# Swapping residues in an antibody against a FeoA domain protein

The target is a bacterial FeoA domain protein: MSLTDVQGGKRVRFVAVDGGRVLQGRLAALGLVPGAEIQVVQNEGRGPVILSVGSSRMALGRGMADKILVI

The starting antibody Fv, with heavy (H:) and light (L:) chains each numbered sequentially: VH: QVQLVQSGGEVKKPGASVKVSCKASGYTFTIDAYSWVRQAPGQGLEWMGWIDPKRGTYNYEQKFQGRVTMTTDTSTGTAYMELRSLTSDDTAVYYCARAYYAEVPGGFVLLMDVWGQGTTVTVSS VL: DIQLTQSPDSLAVSLGERATINCKSSQSLYHPDLEADLLAWYQQKPGQPPKLLIYWASTRYSGVPDRFSGSGSGTDFTLTISSLQAEDVAVYYCQQSLLEPFTFGGGTKVDIK

Computed backbone of the complex, before any changes:
Amino acid sequence: MSLTDVQGGKRVRFVAVDGGRVLQGRLAALGLVPGAEIQVVQNEGRGPVILSVGSSRMALGRGMADKILVI
Amino acid sequence: QVQLVQSGGEVKKPGASVKVSCKASGYTFTIDAYSWVRQAPGQGLEWMGWIDPKRGTYNYEQKFQGRVTMTTDTSTGTAYMELRSLTSDDTAVYYCARAYYAEVPGGFVLLMDVWGQGTTVTVSS
Amino acid sequence: DIQLTQSPDSLAVSLGERATINCKSSQSLYHPDLEADLLAWYQQKPGQPPKLLIYWASTRYSGVPDRFSGSGSGTDFTLTISSLQAEDVAVYYCQQSLLEPFTFGGGTKVDIK
Repeated sequence: MSLTDVQGGKRVRFVAVDGGRVLQGRLAALGLVPGAEIQVVQNEGRGPVILSVGSSRMALGRGMADKILVI
Repeated sequence: QVQLVQSGGEVKKPGASVKVSCKASGYTFTIDAYSWVRQAPGQGLEWMGWIDPKRGTYNYEQKFQGRVTMTTDTSTGTAYMELRSLTSDDTAVYYCARAYYAEVPGGFVLLMDVWGQGTTVTVSS
Repeated sequence: DIQLTQSPDSLAVSLGERATINCKSSQSLYHPDLEADLLAWYQQKPGQPPKLLIYWASTRYSGVPDRFSGSGSGTDFTLTISSLQAEDVAVYYCQQSLLEPFTFGGGTKVDIK
């Protein structure tokens, strides 16, 4: 499923990004690599999505979050 | 409940220093950063800088460089701001605020969502 | 540094009427990767610390009444109180968080007419 489909408070795992290697590299620099556990901290259906990955918190725009596949 | 409780008000003479404390409770201290903001009597809000206890990083507004030091004590969950070489222009209420820190591509963002009650510092002869 | 100019400096609004506060930035506050404008609004009542109302230009912070809304993009932003209540008498500040130093606007005092 897309990361934007995940309700706040849920935990999922990063599978892949639907994008080119530049986008993949930018996400990997933030710690979003295959198998990474993601806690969705906030997703209000609009505006940026807030995540927790490892010990870091990050925010992603919905366009970018929509390209992230999780399980 | 998430709270920031600051140390009590202080009266200082010009040339002295002040160190204001800000104790966090109700959450894990190291998850977030801490901003300091001051407000002179009858004036607006002035951002002073921030510190991130997890990463050990900080940044100060240019006018305070060299006069301010922001530190943290993770064992007590307390942030500190010390302002040196005080003048009467430093008379203000000093606030700490939790800077809800999030990384973004190319940088980070901060949201100051929880504020301490403020500490009045009066600098007079 | 990014400068924020608020207008008006003060306004008086009858109870139940709309209050409108503007904030203009010296440069765009849009963050392309977040697809959001990094502008926040705070309320400060006399003798109290500021309270976060709105962040990312239009997202209402938890617990903030629906009568508070934020709008705008780029350099021009608006805080609207759709039906002013007595407890809304305060000074309102905008703040940008795109570039350090994270500057505040000068404030807008809202009173009951």

Every structure here is a computed model, and every statement about binding is a prediction drawn from it, not a measurement.

## H:R55I and L:D33P

What happens when isoleucine enters CDR-H2 and proline enters CDR-L1? The design is predicted to bind worse, so the starting antibody remains the template, the best design so far. H:55 has no stable target contact either way. L:Pro33 keeps the backbone hydrogen bond to target Gly61 but cannot form the aspartate's salt bridge with target Arg26, a possible contributor to the loss.

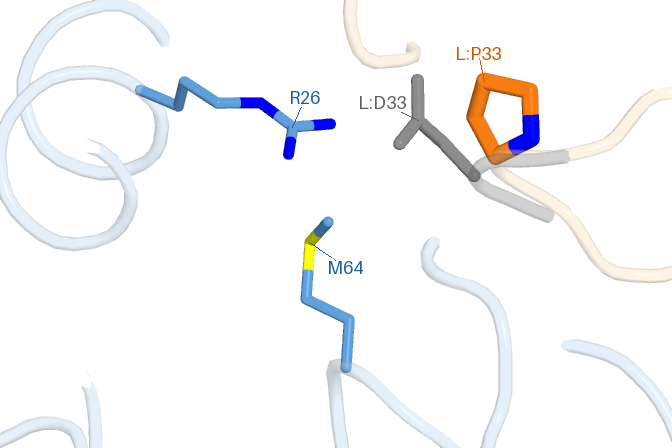
L:D33P near target Arg26 and Met64, with the old side chain gray, the new one orange and target residues blue. These views use one predicted model apiece and draw its polar contacts as dashes; the description keeps to bonds found in a majority of the models.

## H:I31M and H:E103K

How does a methionine in CDR-H1 fare alongside a charge reversal in CDR-H3? This pair comes out far ahead in the prediction and becomes the template. H:Met31 only grazes the target, while H:Lys103, like the glutamate, hydrogen-bonds backbone to backbone with target Arg57 and Ala59 and rests against Met58. L:Trp56 gains contact with target Ala59, but such small differences don't explain the gain.

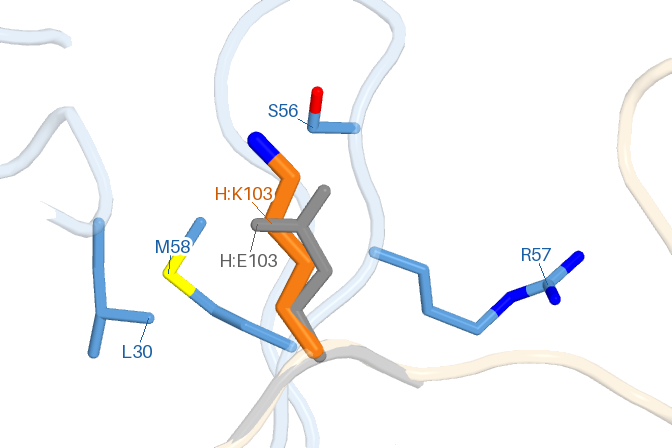
H:E103K with target Leu30, Ser56, Arg57 and Met58.

## L:A36V

Does a larger side chain matter at this CDR-L1 position? Predicted binding is about the same, and the template stands. Valine sits against target Pro48 just as alanine does, while L:Trp56 loses its contact with target Ala59. Either small nonpolar residue seems to serve.

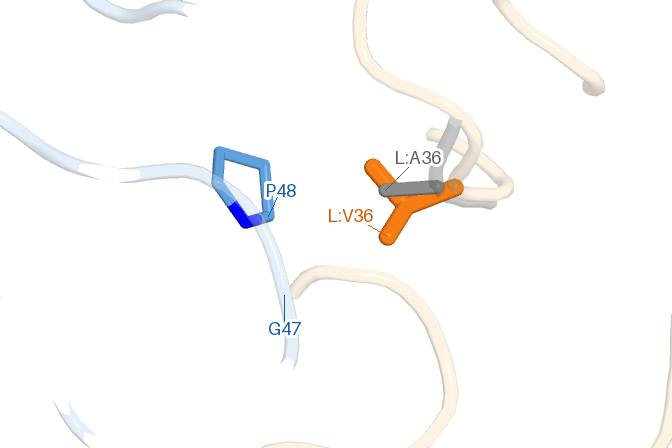
L:A36V beside target Gly47 and Pro48.

## H:D32W, H:Y101W and L:Y55N

What about two heavy-chain tryptophans and an asparagine in the light framework? The prediction puts this design far behind, and it is dropped. Target Arg57 loses its salt bridge with H:Asp32 and its hydrogen bonds with H:Tyr100 and the H:101 backbone; the tryptophans merely brush it. L:Tyr55's hydrogen bond to target Gln42 also goes. Stripping the arginine of polar partners is a likely cause, though no swap is isolated.

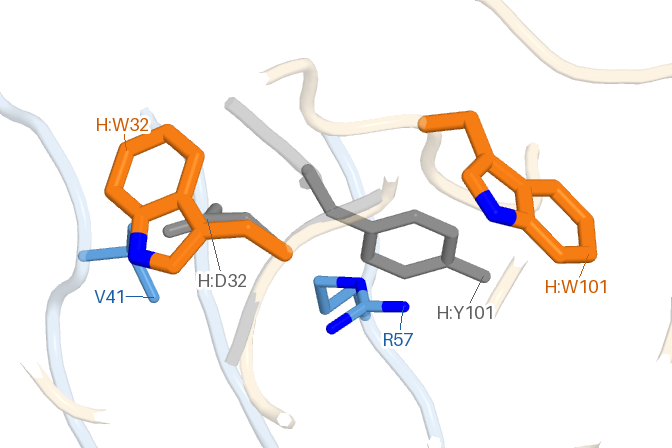
H:D32W and H:Y101W near target Val41 and Arg57, with the old binder laid onto the new pose.

## H:V104T, H:P105L and H:G106S

How do three consecutive swaps in CDR-H3 play out? Together they are predicted to bind better, and all pass into the template. H:Leu105 lies against target Leu60 and Met64, nonpolar neighbors that suit leucine, though it lacks the proline's contact with Leu30. H:Thr104 touches target Ala59 more lightly than valine, and H:Ser106 has no lasting contact.

Nearby, H:Lys103 gains a hydrogen bond to target Ser56 and L:Glu35 settles against target Gly61, so the benefit may come from the loops resettling. L:Asp33's salt bridge with target Arg26 disappears, suggesting it is dispensable here.

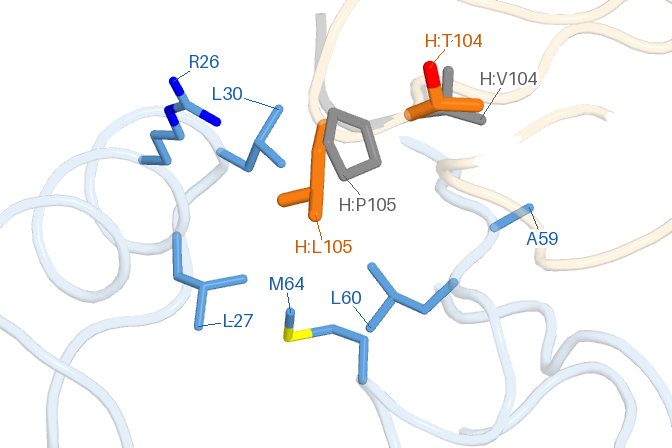
H:P105L and H:V104T among target Arg26, Leu27, Leu30, Ala59, Leu60 and Met64.

## H:Y100F, H:A102D and L:R60T

What follows from removing a hydroxyl and adding an acid in CDR-H3, with a threonine in CDR-L2? Predicted binding is much worse, so none is kept. H:Phe100 touches more of the target but cannot make the tyrosine's hydrogen bond to Arg57, and the H:Tyr101 backbone loses its bond to that arginine too. H:Asp102 bonds to the backbone of target Ala59, yet puts a charge beside nonpolar Met58, which may be costly. L:60 stays clear of the target.

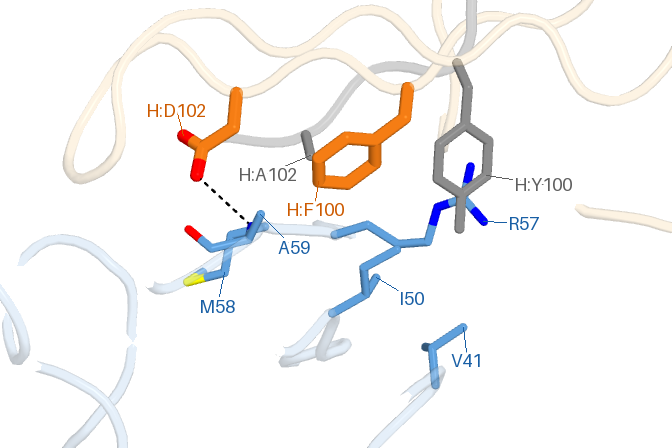
H:Y100F and H:A102D with target Val41, Ile50, Arg57, Met58 and Ala59.

## H:Y101K

What does lysine do in place of this CDR-H3 tyrosine? It comes out level in the prediction, leaving the template unchanged. Both residues hydrogen-bond to target Arg57 through their backbone, which probably explains why so different a side chain is tolerated.

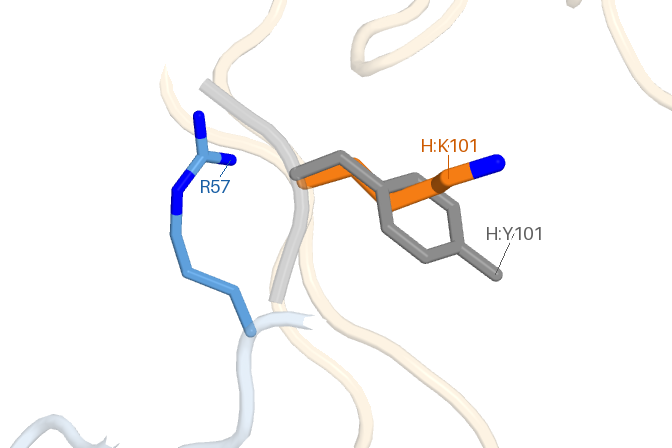
H:Y101K next to target Arg57.

## H:Y101K, H:K103D and L:T59N

And if that lysine comes with an aspartate in CDR-H3 and an asparagine in CDR-L2? The combination falls behind in the prediction and is set aside. H:Asp103 keeps the backbone bonds to target Arg57 and Ala59 but loses the lysine's hydrogen bond to Ser56 and its contact with Met58. L:Asn59 gains a hydrogen bond to target Glu44. Since H:Y101K alone is neutral, the short acid at H:103 is a reasonable but unproven suspect.

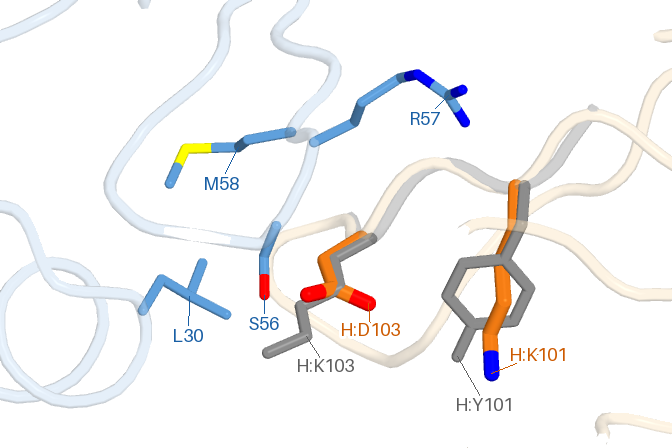
H:K103D and H:Y101K with target Leu30, Ser56, Arg57 and Met58.

## H:A102S

How much does one added hydroxyl in CDR-H3 matter? The design is predicted to bind far worse and is discarded. Alanine nestles against target Arg57 and Met58, whereas serine only skims Arg57. That arginine also loses its bonds with H:Asp32, H:Tyr100 and H:Tyr101. A polar group in this snug spot apparently unsettles the surrounding network.

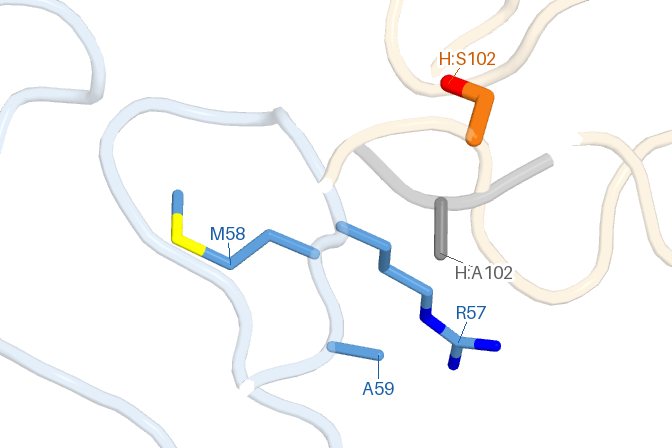
H:A102S beside target Arg57, Met58 and Ala59.

## H:A102L

What about leucine at the same position? It comes out ahead in the prediction and joins the template. H:Leu102 keeps alanine's contacts and also reaches target Ile50 and Ala59. Elsewhere, H:Leu105 gains contact with target Leu27, and the L:Ser58 backbone bonds to target Arg46. Given the serine and aspartate results, this patch of target strand seems to favor nonpolar bulk.

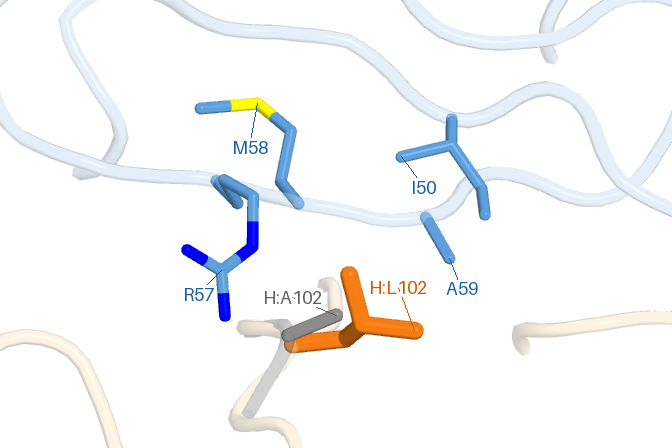
H:A102L among target Ile50, Arg57, Met58 and Ala59.

## H:Y101M and L:Y55L

How do nonpolar replacements for two tyrosines fare? They are predicted to bind worse, and the template holds. H:Met101 preserves the backbone bond to target Arg57. L:Leu55 cannot hydrogen-bond to target Gln42, and L:Ser58 loses its bonds to target Arg46. As H:101 tolerates lysine, the light-chain swap is the likelier cause, though it isn't tested alone.

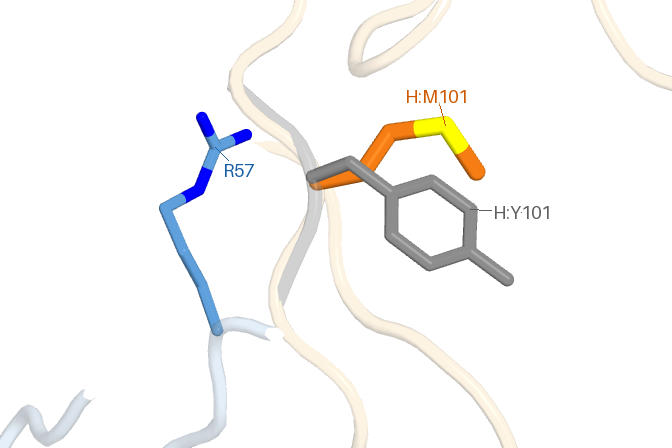
H:Y101M next to target Arg57.

## L:S58D

What does an acid do at this CDR-L2 position? The prediction shows no real change, so serine stays. Aspartate keeps the backbone bond to target Arg46 and replaces serine's side-chain hydrogen bond with a salt bridge. The pairing may only repay the cost of pulling charged groups away from water.

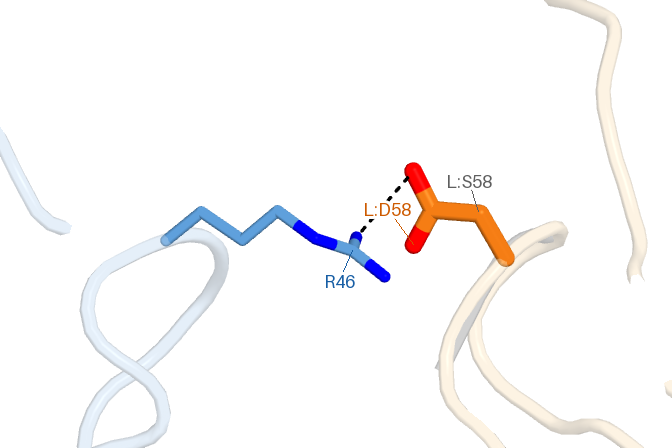
L:S58D facing target Arg46.

## H:L105A and H:S106N

What happens when one CDR-H3 residue shrinks and its neighbor grows? This design lands behind in the prediction and is not kept. In the template, H:Leu105 lies against target Arg26, Leu27, Leu60 and Met64, with a backbone bond to Arg26; alanine retains only Met64. H:106 just grazes Arg26 either way, so underfilling the hydrophobic patch is the more plausible explanation.

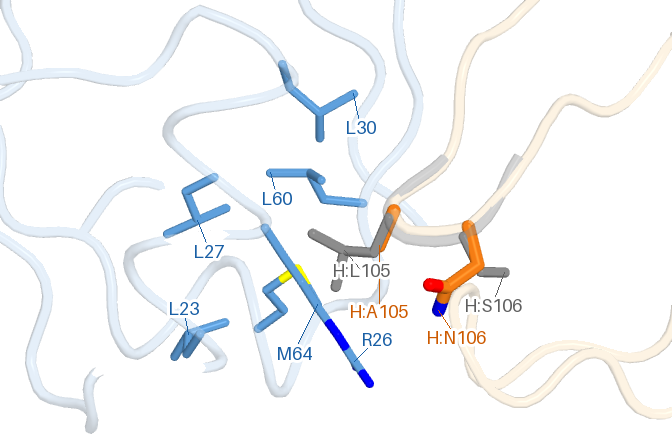
H:L105A and H:S106N near target Leu23, Arg26, Leu27, Leu30, Leu60 and Met64.

## H:Y100F, L:L34Y and L:E35D

How does phenylalanine at H:100 combine with two CDR-L1 swaps? The design trails by a wide margin in the prediction and is dropped. Its placement on the target is too uncertain to read contacts from. In the template, H:Tyr100 bonds to target Arg57, L:Leu34 leans on Pro48 and Ala59, and L:Glu35 reaches the backbone of Gly63 and Met64. A missing hydroxyl, a bulkier ring or a shorter acid could each disturb that fit.

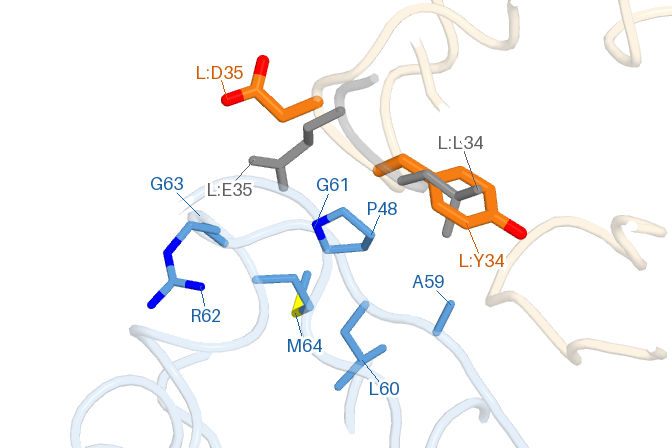
L:L34Y and L:E35D with target Pro48 and the stretch from Ala59 to Met64.

## H:L102V, L:Y55L and L:S58N

What about valine in CDR-H3 with two swaps around CDR-L2? Predicted binding is worse, and the template is retained. H:Val102 still meets target Met58 and Ala59 but no longer reaches Ile50 or Arg57. L:Leu55 again forfeits the hydrogen bond to target Gln42, and L:Asn58 keeps the backbone bond to target Arg46 without serine's side-chain bond. Any of these losses could contribute.

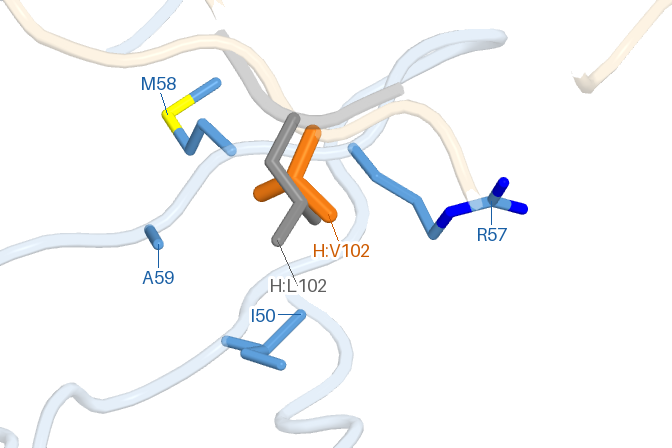
H:L102V among target Ile50, Arg57, Met58 and Ala59.

## H:Y101W, H:S106G and L:L34Q

What comes of tryptophan and glycine in CDR-H3 plus glutamine in CDR-L1? The design is predicted to bind much worse and is not adopted. The model finds no reliable binding arrangement, so contacts cannot explain the result. Glutamine may suit target Pro48 and Ala59 less well than leucine, and tryptophan may be too bulky at H:101. Glycine at H:106 is already present in the starting antibody.

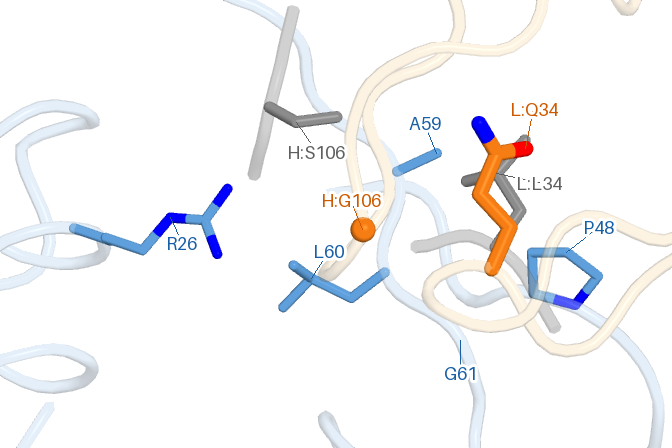
L:L34Q and H:S106G near target Arg26, Pro48, Ala59, Leu60 and Gly61, with the variant laid onto the earlier design's pose.

## What this target wants

The best design carries H:I31M, H:A102L, H:E103K, H:V104T, H:P105L and H:G106S, with the light chain unchanged. It is predicted to bind far better than the starting antibody, and its modeled interface is confident.

Its sequence: VH: QVQLVQSGGEVKKPGASVKVSCKASGYTFTMDAYSWVRQAPGQGLEWMGWIDPKRGTYNYEQKFQGRVTMTTDTSTGTAYMELRSLTSDDTAVYYCARAYYLKTLSGFVLLMDVWGQGTTVTVSS VL: DIQLTQSPDSLAVSLGERATINCKSSQSLYHPDLEADLLAWYQQKPGQPPKLLIYWASTRYSGVPDRFSGSGSGTDFTLTISSLQAEDVAVYYCQQSLLEPFTFGGGTKVDIK

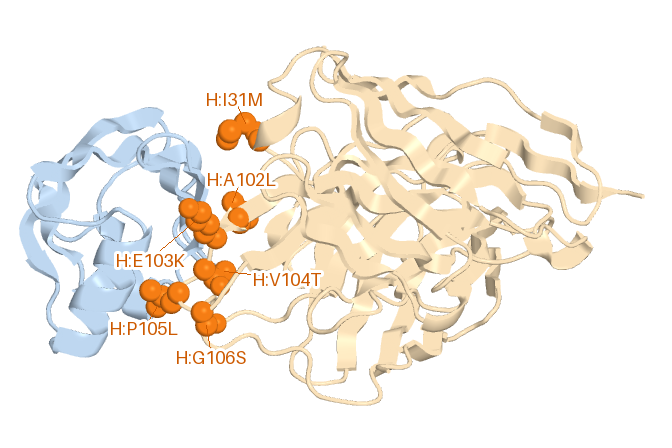
The final complex, with the target pale blue, the binder pale orange and side chains that differ from the start as orange spheres.

The predictions favor a CDR-H3 that pairs backbone to backbone with the target strand from Arg57 to Ala59, while H:Asp32's carboxylate, H:Tyr100's hydroxyl and the H:101 backbone hold Arg57. The clearest single-swap evidence is at H:102, where leucine beats alanine and serine does far worse. With less certainty, they favor a long lysine at H:103 reaching target Ser56, and leucine at H:105 against target Leu27, Leu60 and Met64.

On the light chain, they favor keeping nonpolar L:Leu34 by target Pro48, L:Glu35 by the backbone of target Gly63 and Met64, and L:Tyr55 bonded to target Gln42, although these are only changed in combinations. Valine at L:36, aspartate at L:58 and lysine at H:101 are tolerated without predicted gain. The changes to avoid are polar side chains at H:102, shrinking H:105, tryptophan at H:101, and anything that takes polar partners away from target Arg57.